Engineer: The target is the chromosome partitioning protein ParA from Enterobacterales: MFSLLKRFLSPDPTSGRHDNTNDNRIREIEEELAELESRLAQDPTHSETQKTLMIKYNQAIQLLASHPDYRDRVDTIFIQIDELRNTIRKNI

The starting minibinder is: SDEDLARALPELVRESEGLSPQQILRLILRIVEGFIEAGDAIGAVILKAEAIAFYWKYVRDLGDEELREAVEEVERRVRRLFRASQ

Here is the predicted structure of the unmutated complex.
């Protein structure tokens, strides 16, 4: 909670530069998303998978949003979040 | 804005001590709305993502429908701002 506020209060302008450590984190989060999406496809009403996937989508956005190379991916994730919300409403 | 957030931080820290999860989320959403009004798409997206994660971890099971609707509305506004900033 408070770590987010401290992040915004440290106004060092860091450009959204891409580096190899971020590539590994991005690869890992995309693999986790693919696994969760596969689990949800097999059981679309599984509430723990829905919850975990929603949290993971938003974690992916936090990682990617400041990197200009990933703007299209962030937009796709927004769409996927909206689709997941529709699935949750339909299957409950 | 960053300036508005910096002025509010000491008060937000005091307020969050003793606040319920729902009250904390409403404060975060108000800050997200500030980023939206300032046109800061990147800040809005990042803070909104934190708000959504907090909602799913700590708030959703409490059954607050007004807060659920508020979260979803803020997310729609942030998405709209992000697309316009491309």
């Amino acid at each position: 909670m408070f770590s987010l506020l401290k992040r915004f209060l440290s106004p060092d302008p860091t450009s959204g530069r891409h580096d190899n450590t971020n590539d590994n984190r991005i690869r890992e989060i995309e693999e986790e998303l693919a696994e969760l999406e596969s689990r949800l496809a097999q059981d679309p009403t599984h509430s723990e998978t829905q919850k975990t996937l929603m949290i993971k989508y938003n974690q992916a956005i936090q990682l990617l949003a400041s990197h200009p190379d990933y703007r299209d991916r962030v937009d796709t994730i927004f769409i996927q979040i909206d689709e997941l919300r529709n699935t949750i409403r339909k299957n409950i | 804005s960053d300036e508005d957030l910096a002025r509010a931080l000491p008060e937000l820290v005091r307020e969050s001590e003793g606040l319920s999860p729902q009250q904390i989320l409403r404060l975060i959403l108000r800050i997200v709305e500030g980023f939206i009004e300032a046109g800061d798409a990147i800040g809005a997206v990042i803070l909104k993502a934190e708000a959504i994660a907090f909602y799913w971890k700590y708030v959703r099971d409490l059954g607050d429908e007004e807060l659920r609707e508020a979260v979803e509305e803020v997310e729609r506004r942030v998405r709209r701002l992000f697309r316009a900033s491309q």

Analyst: All structures and outcomes here are computed predictions, with no binding measurements behind them.

Engineer: What does S16T/I28F do to the binder?

Analyst: Computed binding hardly moves, so the start remains the working design. T16 lies against target F2 as serine does. I28 rests on target M1, whereas the larger F28 only grazes M1 and F2.

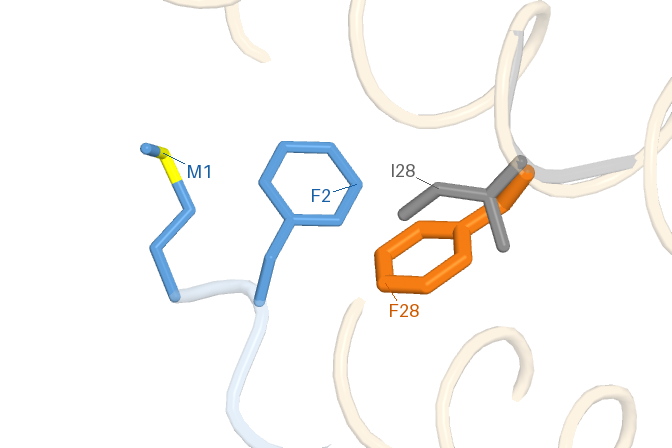
Binder I28F near target M1 and F2, with the old side chain gray, the new one orange and target residues blue. Each close-up shows one of several predicted models, with close polar atoms joined by dashes; some don't hold up in repeat predictions, and the text doesn't count them.

Engineer: How about I52W/E72D?

Analyst: That variant is predicted to bind worse and is dropped. W52 keeps isoleucine's contact with target N58 and adds M54. The shorter D72 retains the salt bridge to target R85 but loses the packing against it. Either substitution could be responsible.

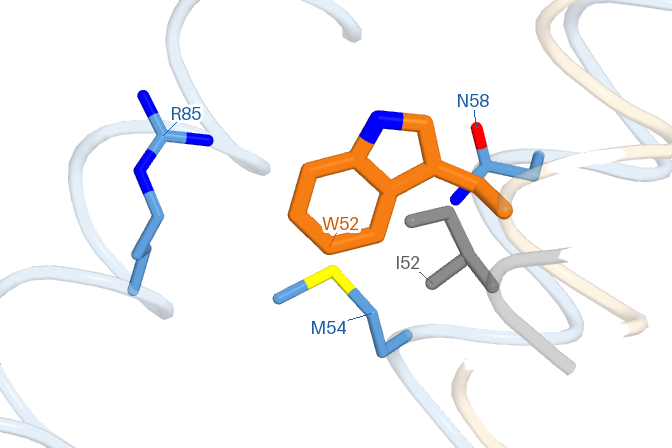
Binder I52W with target M54, N58 and R85.

Engineer: And L9F/E75W?

Analyst: It scores far below the working design, with no reliable placement on the target. Binder L9 originally touches target L5 and L9, and binder E75 pairs with target R85. Tryptophan cannot form that salt bridge, though added bulk at either position might also hurt.

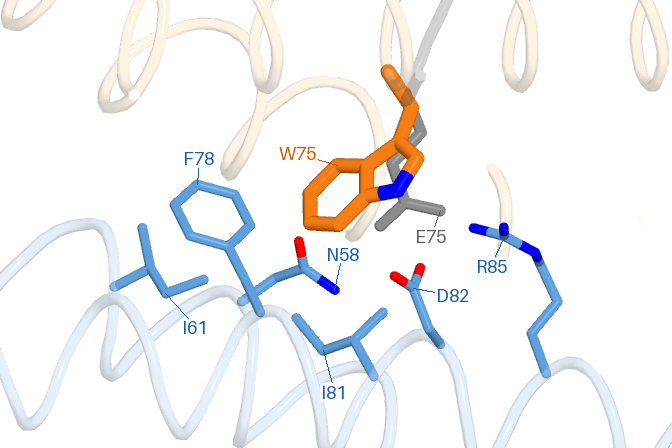
Binder E75W with target F78, I81, D82 and R85.

Engineer: What happens with E75A/R79F?

Analyst: Computed binding goes down sharply, and the complex is too uncertain to interpret. Alanine removes the charge that pairs with target R85, while phenylalanine replaces an arginine lying against target F78 and I79. Losing E75 is again a suspect, but its effect isn't isolated.

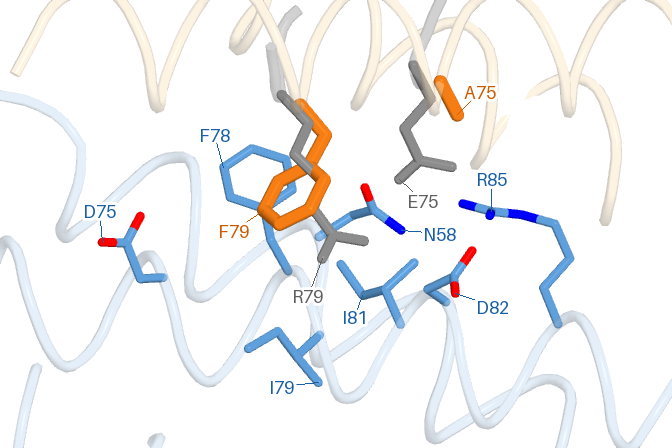
Binder E75A/R79F near target F78, I79 and R85.

Engineer: What about I28V/F82S?

Analyst: The pair is predicted to be very damaging and gives no dependable pose. Valine shortens the side chain touching target M1. Serine removes a ring that sits against target R71, V74 and F78, plausibly the greater loss because it could cover little of that surface.

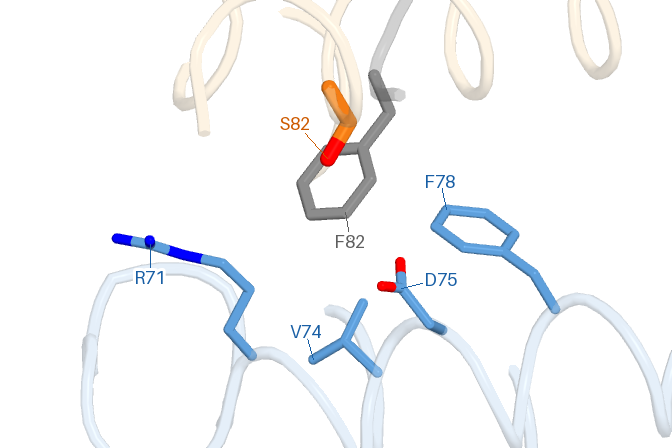
Binder F82S with target R71, V74 and F78.

Engineer: How does I28M/E50D fare?

Analyst: It is predicted to bind far better and becomes the working design. The binder shifts, with position 28 moving from target M1 to F8, and position 50 from target L4 to F8 while keeping its hydrogen bond to Q62. Binder I31 and F54 gain contacts with target F8 and L4, respectively, and binder R79 forms a salt bridge with target D82. Flexible methionine and shorter aspartate may together permit a better fit.

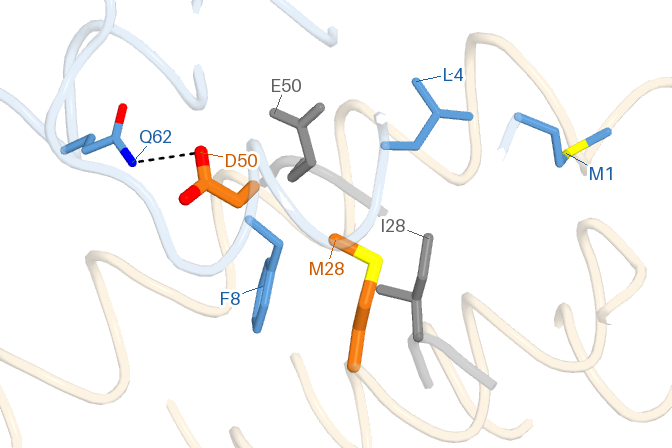
Binder I28M/E50D with target M1, L4, F8 and Q62.

Engineer: From there, what does E17Q/I31V do?

Analyst: It is predicted to be harmless, but isn't carried forward. Q17 loses glutamate's contact with target F2, while the smaller V31 still reaches target F8. Binder M28 also picks up target L5.

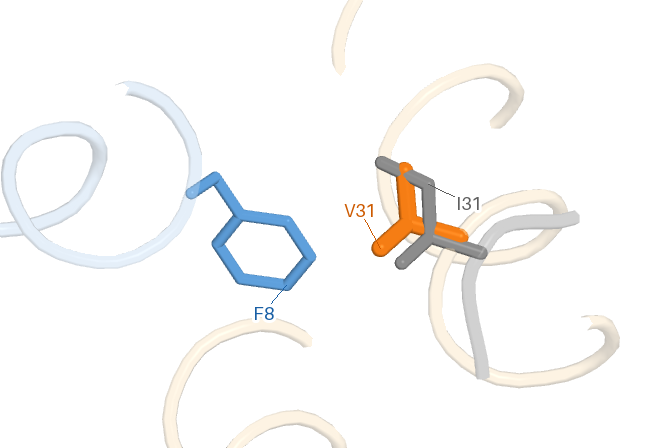
Binder I31V beside target F8.

Engineer: And Y58W/F82E?

Analyst: Computed binding drops steeply, leaving no trustworthy pose. Binder Y58 only brushes target L4 beforehand, whereas F82 covers target V74 and F78. A carboxylate probably suits that hydrophobic patch poorly, although the larger W58 could contribute.

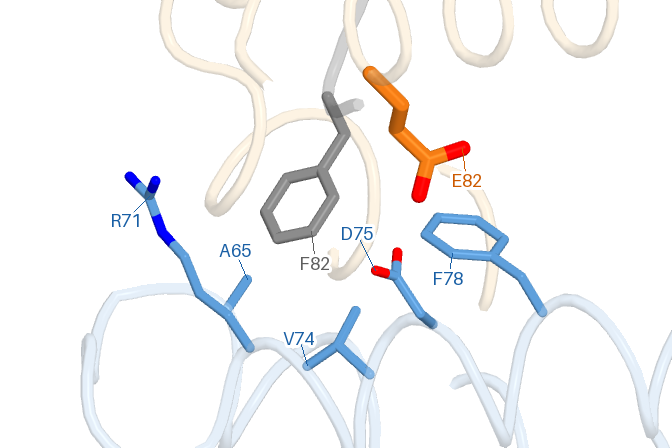
Binder F82E, laid onto the earlier design's pose, near target V74 and F78.

Engineer: What comes of G43S/D50I?

Analyst: It scores above the working design and replaces it. Position 43 has no stable target contact either way. D50 touches target F8 and hydrogen bonds to Q62, while I50 packs against target L9 and Q62. The pose shifts again: binder L12 and V13 gain target L5, binder S16 hydrogen bonds to target S3, and binder M28 and I31 leave target F8. Nonpolar packing at 50 may favor this arrangement, but S43 could matter indirectly.

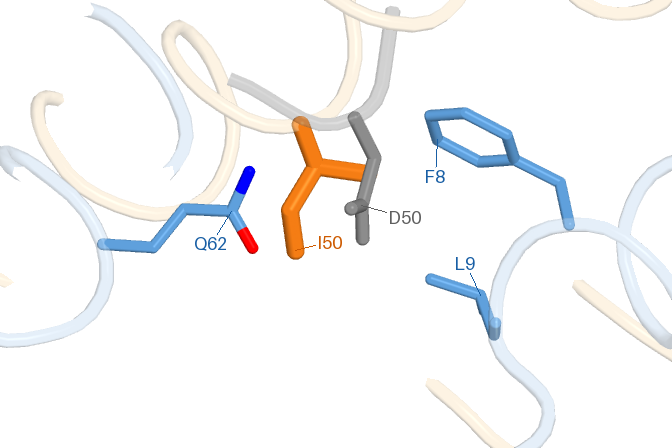
Binder D50I with target F8, L9 and Q62.

Engineer: How about E17W/A49F?

Analyst: That is predicted to be very harmful, and the binder can't be placed with confidence. In the working design, E17 touches target M1 and A49 sits against target N58 and I61. A phenyl ring may not fit where that methyl group does, though W17 is also much bulkier than glutamate.

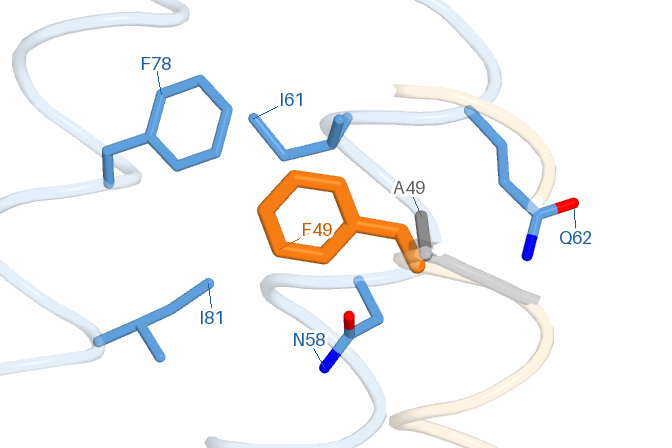
Binder A49F with target N58, I61 and Q62.

Engineer: What about A49Y/Y58I?

Analyst: It is predicted to bind far worse. Y49 meets target N58, Q59 and Q62 in a shifted pose, and I58 loses tyrosine's packing against target L4 and F8. Binder V13 and S16 also lose contacts near the target's N-terminus. Crowding at 49, the missing ring at 58, or both could explain it.

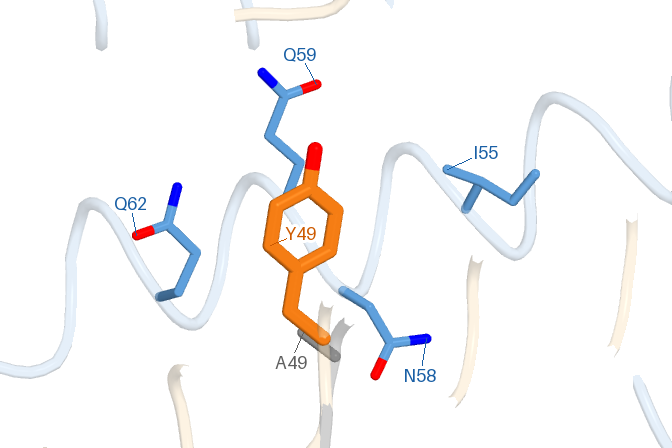
Binder A49Y near target N58, Q59 and Q62, with the old binder laid onto the new pose.

Engineer: And K48F/R60A?

Analyst: The variant scores level with the working design, which stays. K48 only skims target N58, I61 and F78, as R60 does target I88. Neither replacement makes a lasting contact, so there seems to be little at stake.

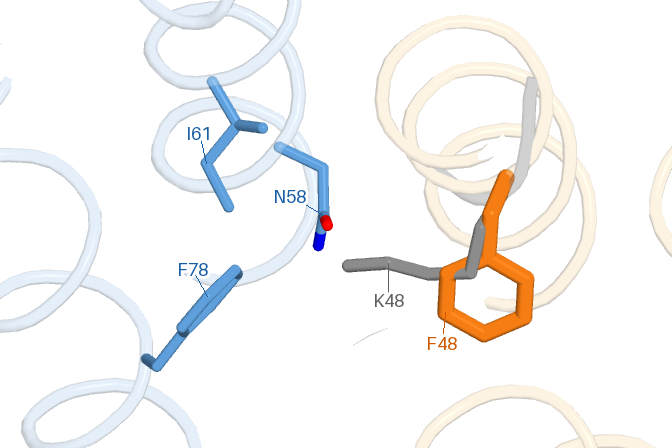
Binder K48F with target N58, I61 and F78.

Engineer: What does I50K do on its own?

Analyst: Computed binding goes down, so isoleucine stays. Lysine trades contact with target L9 for F8, still touches Q62, and hydrogen bonds to the backbone of target F8 and S10. However, binder E17, P21 and M28 lose target M1, L4 and L5, respectively. The new hydrogen bonds apparently don't repay the lost packing.

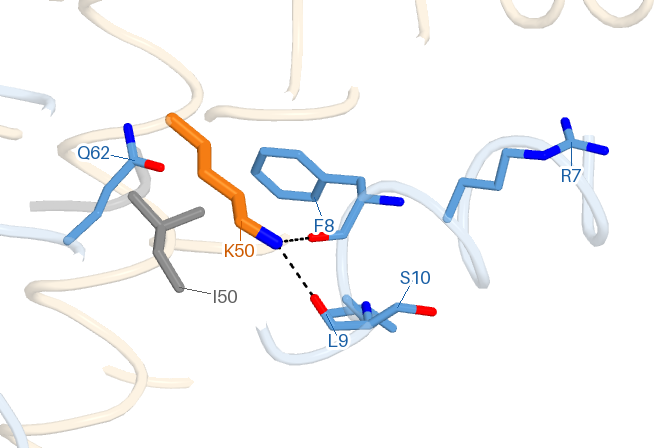
Binder I50K with target F8, L9, S10 and Q62.

Engineer: And I52N?

Analyst: This substitution is predicted to be advantageous and joins the working design. Isoleucine simply rests against target N58, while asparagine keeps that contact and adds a hydrogen bond. Pairing one amide with another is a likely reason for the gain. Elsewhere, binder I46 gains target A65 and binder E72 forms a salt bridge with target R85, although binder V45 loses target F78.

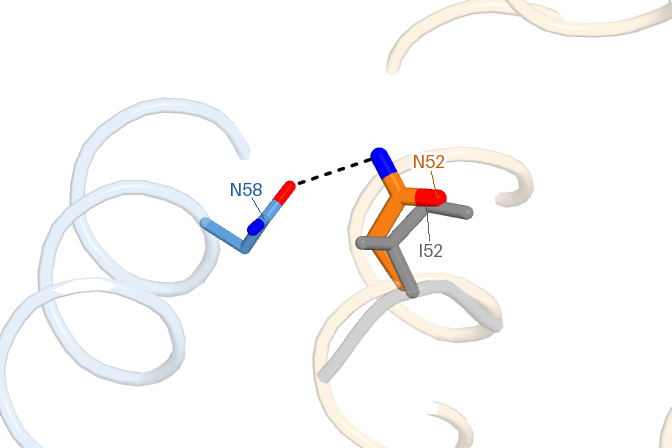
Binder I52N beside target N58.

Engineer: How does F54Y/R83H compare?

Analyst: It is predicted to be tolerated, with no gain to carry forward. Y54 covers target L4, L5 and F8 just as phenylalanine does. H83 swaps arginine's salt bridge with target D75 for a hydrogen bond, so both positions keep their partners.

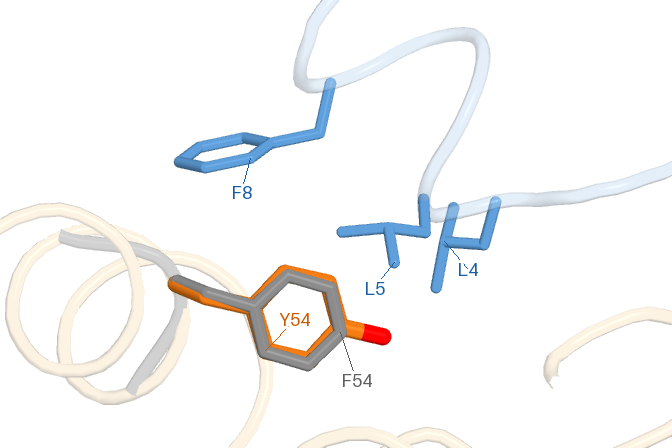
Binder F54Y with target L4, L5 and F8.

Engineer: What happens with V13L/D61P?

Analyst: Computed binding is essentially unchanged, and the working design stands. Leucine preserves valine's contacts with target L5 and K6. Proline gives up the salt bridge to target K51, suggesting that this pairing is dispensable.

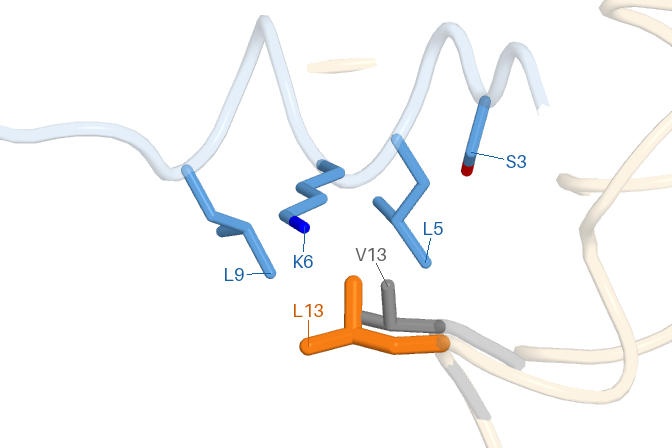
Binder V13L near target L5 and K6.

Engineer: What about R60H/F82W?

Analyst: It scores about the same and isn't adopted. H60 loses a glancing contact with target I88. W82 keeps phenylalanine's contacts with target R71, V74 and F78, adding A65 and a hydrogen bond to D75. Binder I42 and V45 lose target A65, which may offset those additions.

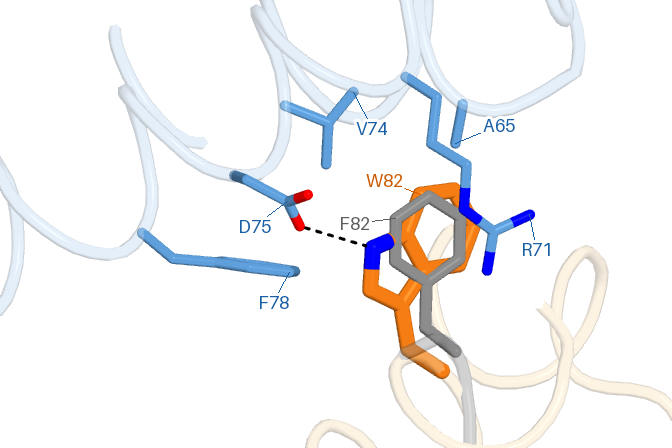
Binder F82W with target A65, R71, V74, D75 and F78.

Engineer: And E17D/I42S?

Analyst: The pair is predicted to be harmless, leaving the working design as it is. D17 touches target M1 as glutamate does. S42 scarcely reaches target A65 and S66, where isoleucine packs, so that packing appears to matter little.

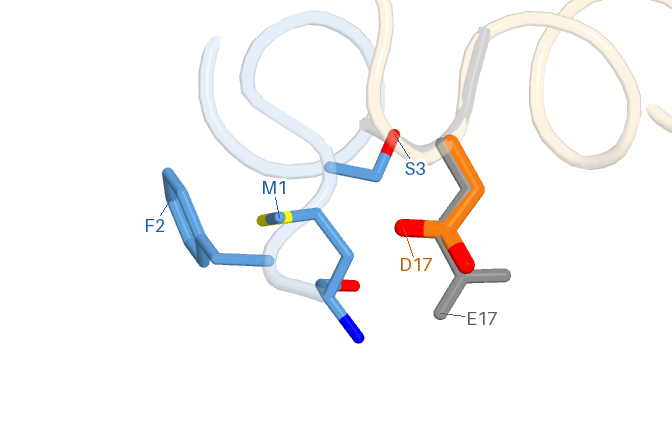
Binder E17D with target M1, F2 and S3.

Engineer: How does R79L/F82Y fare?

Analyst: It is predicted to bind about equally well and isn't kept. Y82 preserves the ring's contacts with target R71, V74 and F78. L79 still touches target F78 but lacks arginine's hydrogen bond to that residue's backbone and its salt bridge to target D82. It also removes a positive charge near target R85, which may compensate.

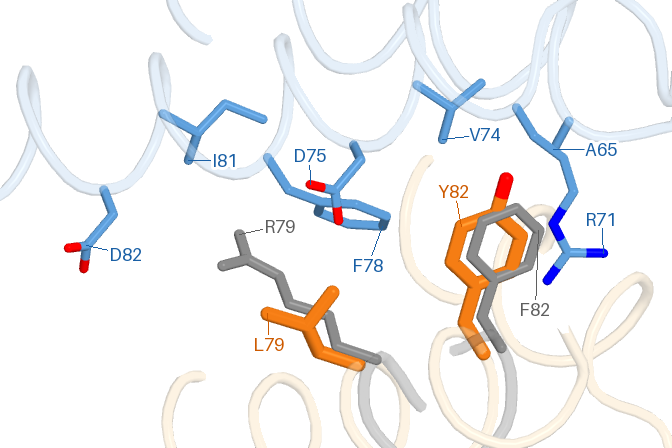
Binder R79L/F82Y with target R71, V74, F78 and D82.

Engineer: Which design ranks best overall?

Analyst: The one carrying I28M/G43S/E50I/I52N, which is predicted to bind far better than the start: SDEDLARALPELVRESEGLSPQQILRLMLRIVEGFIEAGDAISAVILKAIANAFYWKYVRDLGDEELREAVEEVERRVRRLFRASQ

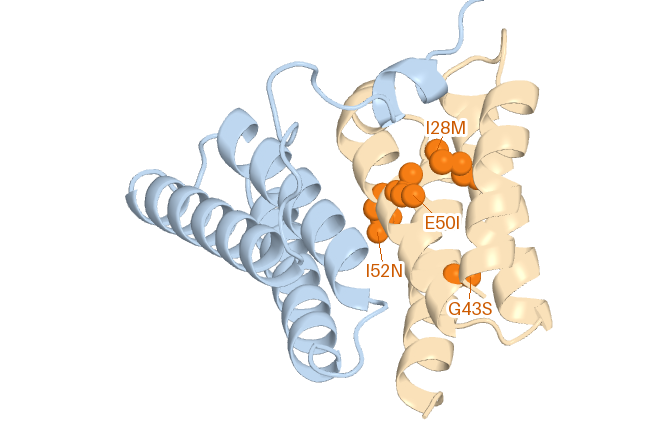
The whole final complex, with the target pale blue, the binder pale orange and side chains that differ from the start as orange spheres.

Engineer: So what does this target want from a binder?

Analyst: The predictions favor hydrophobic cover on two patches. Target L4, L5 and F8 are met by binder F54 and Y58, with L12, V13, P21, I24 and M28 around them. Target V74 and F78 appear to want an aromatic ring at binder position 82, where phenylalanine, tyrosine and tryptophan all serve.

In the middle, the predictions favor a small residue at binder position 49, isoleucine over lysine at 50, and asparagine at 52 to hydrogen bond with target N58. Binder W56 lies against target M54, I55 and I88, though no variant tests it. Acidic binder residues at 72 and 75 complement target R85, while the charges at 48, 60 and 61 seem optional.

The changes to avoid are large rings at binder position 49, serine or glutamate at 82, and loss of the acid at 75. Each appears only alongside another substitution, so these cautions are inferences, but every variant carrying one is predicted to bind far worse.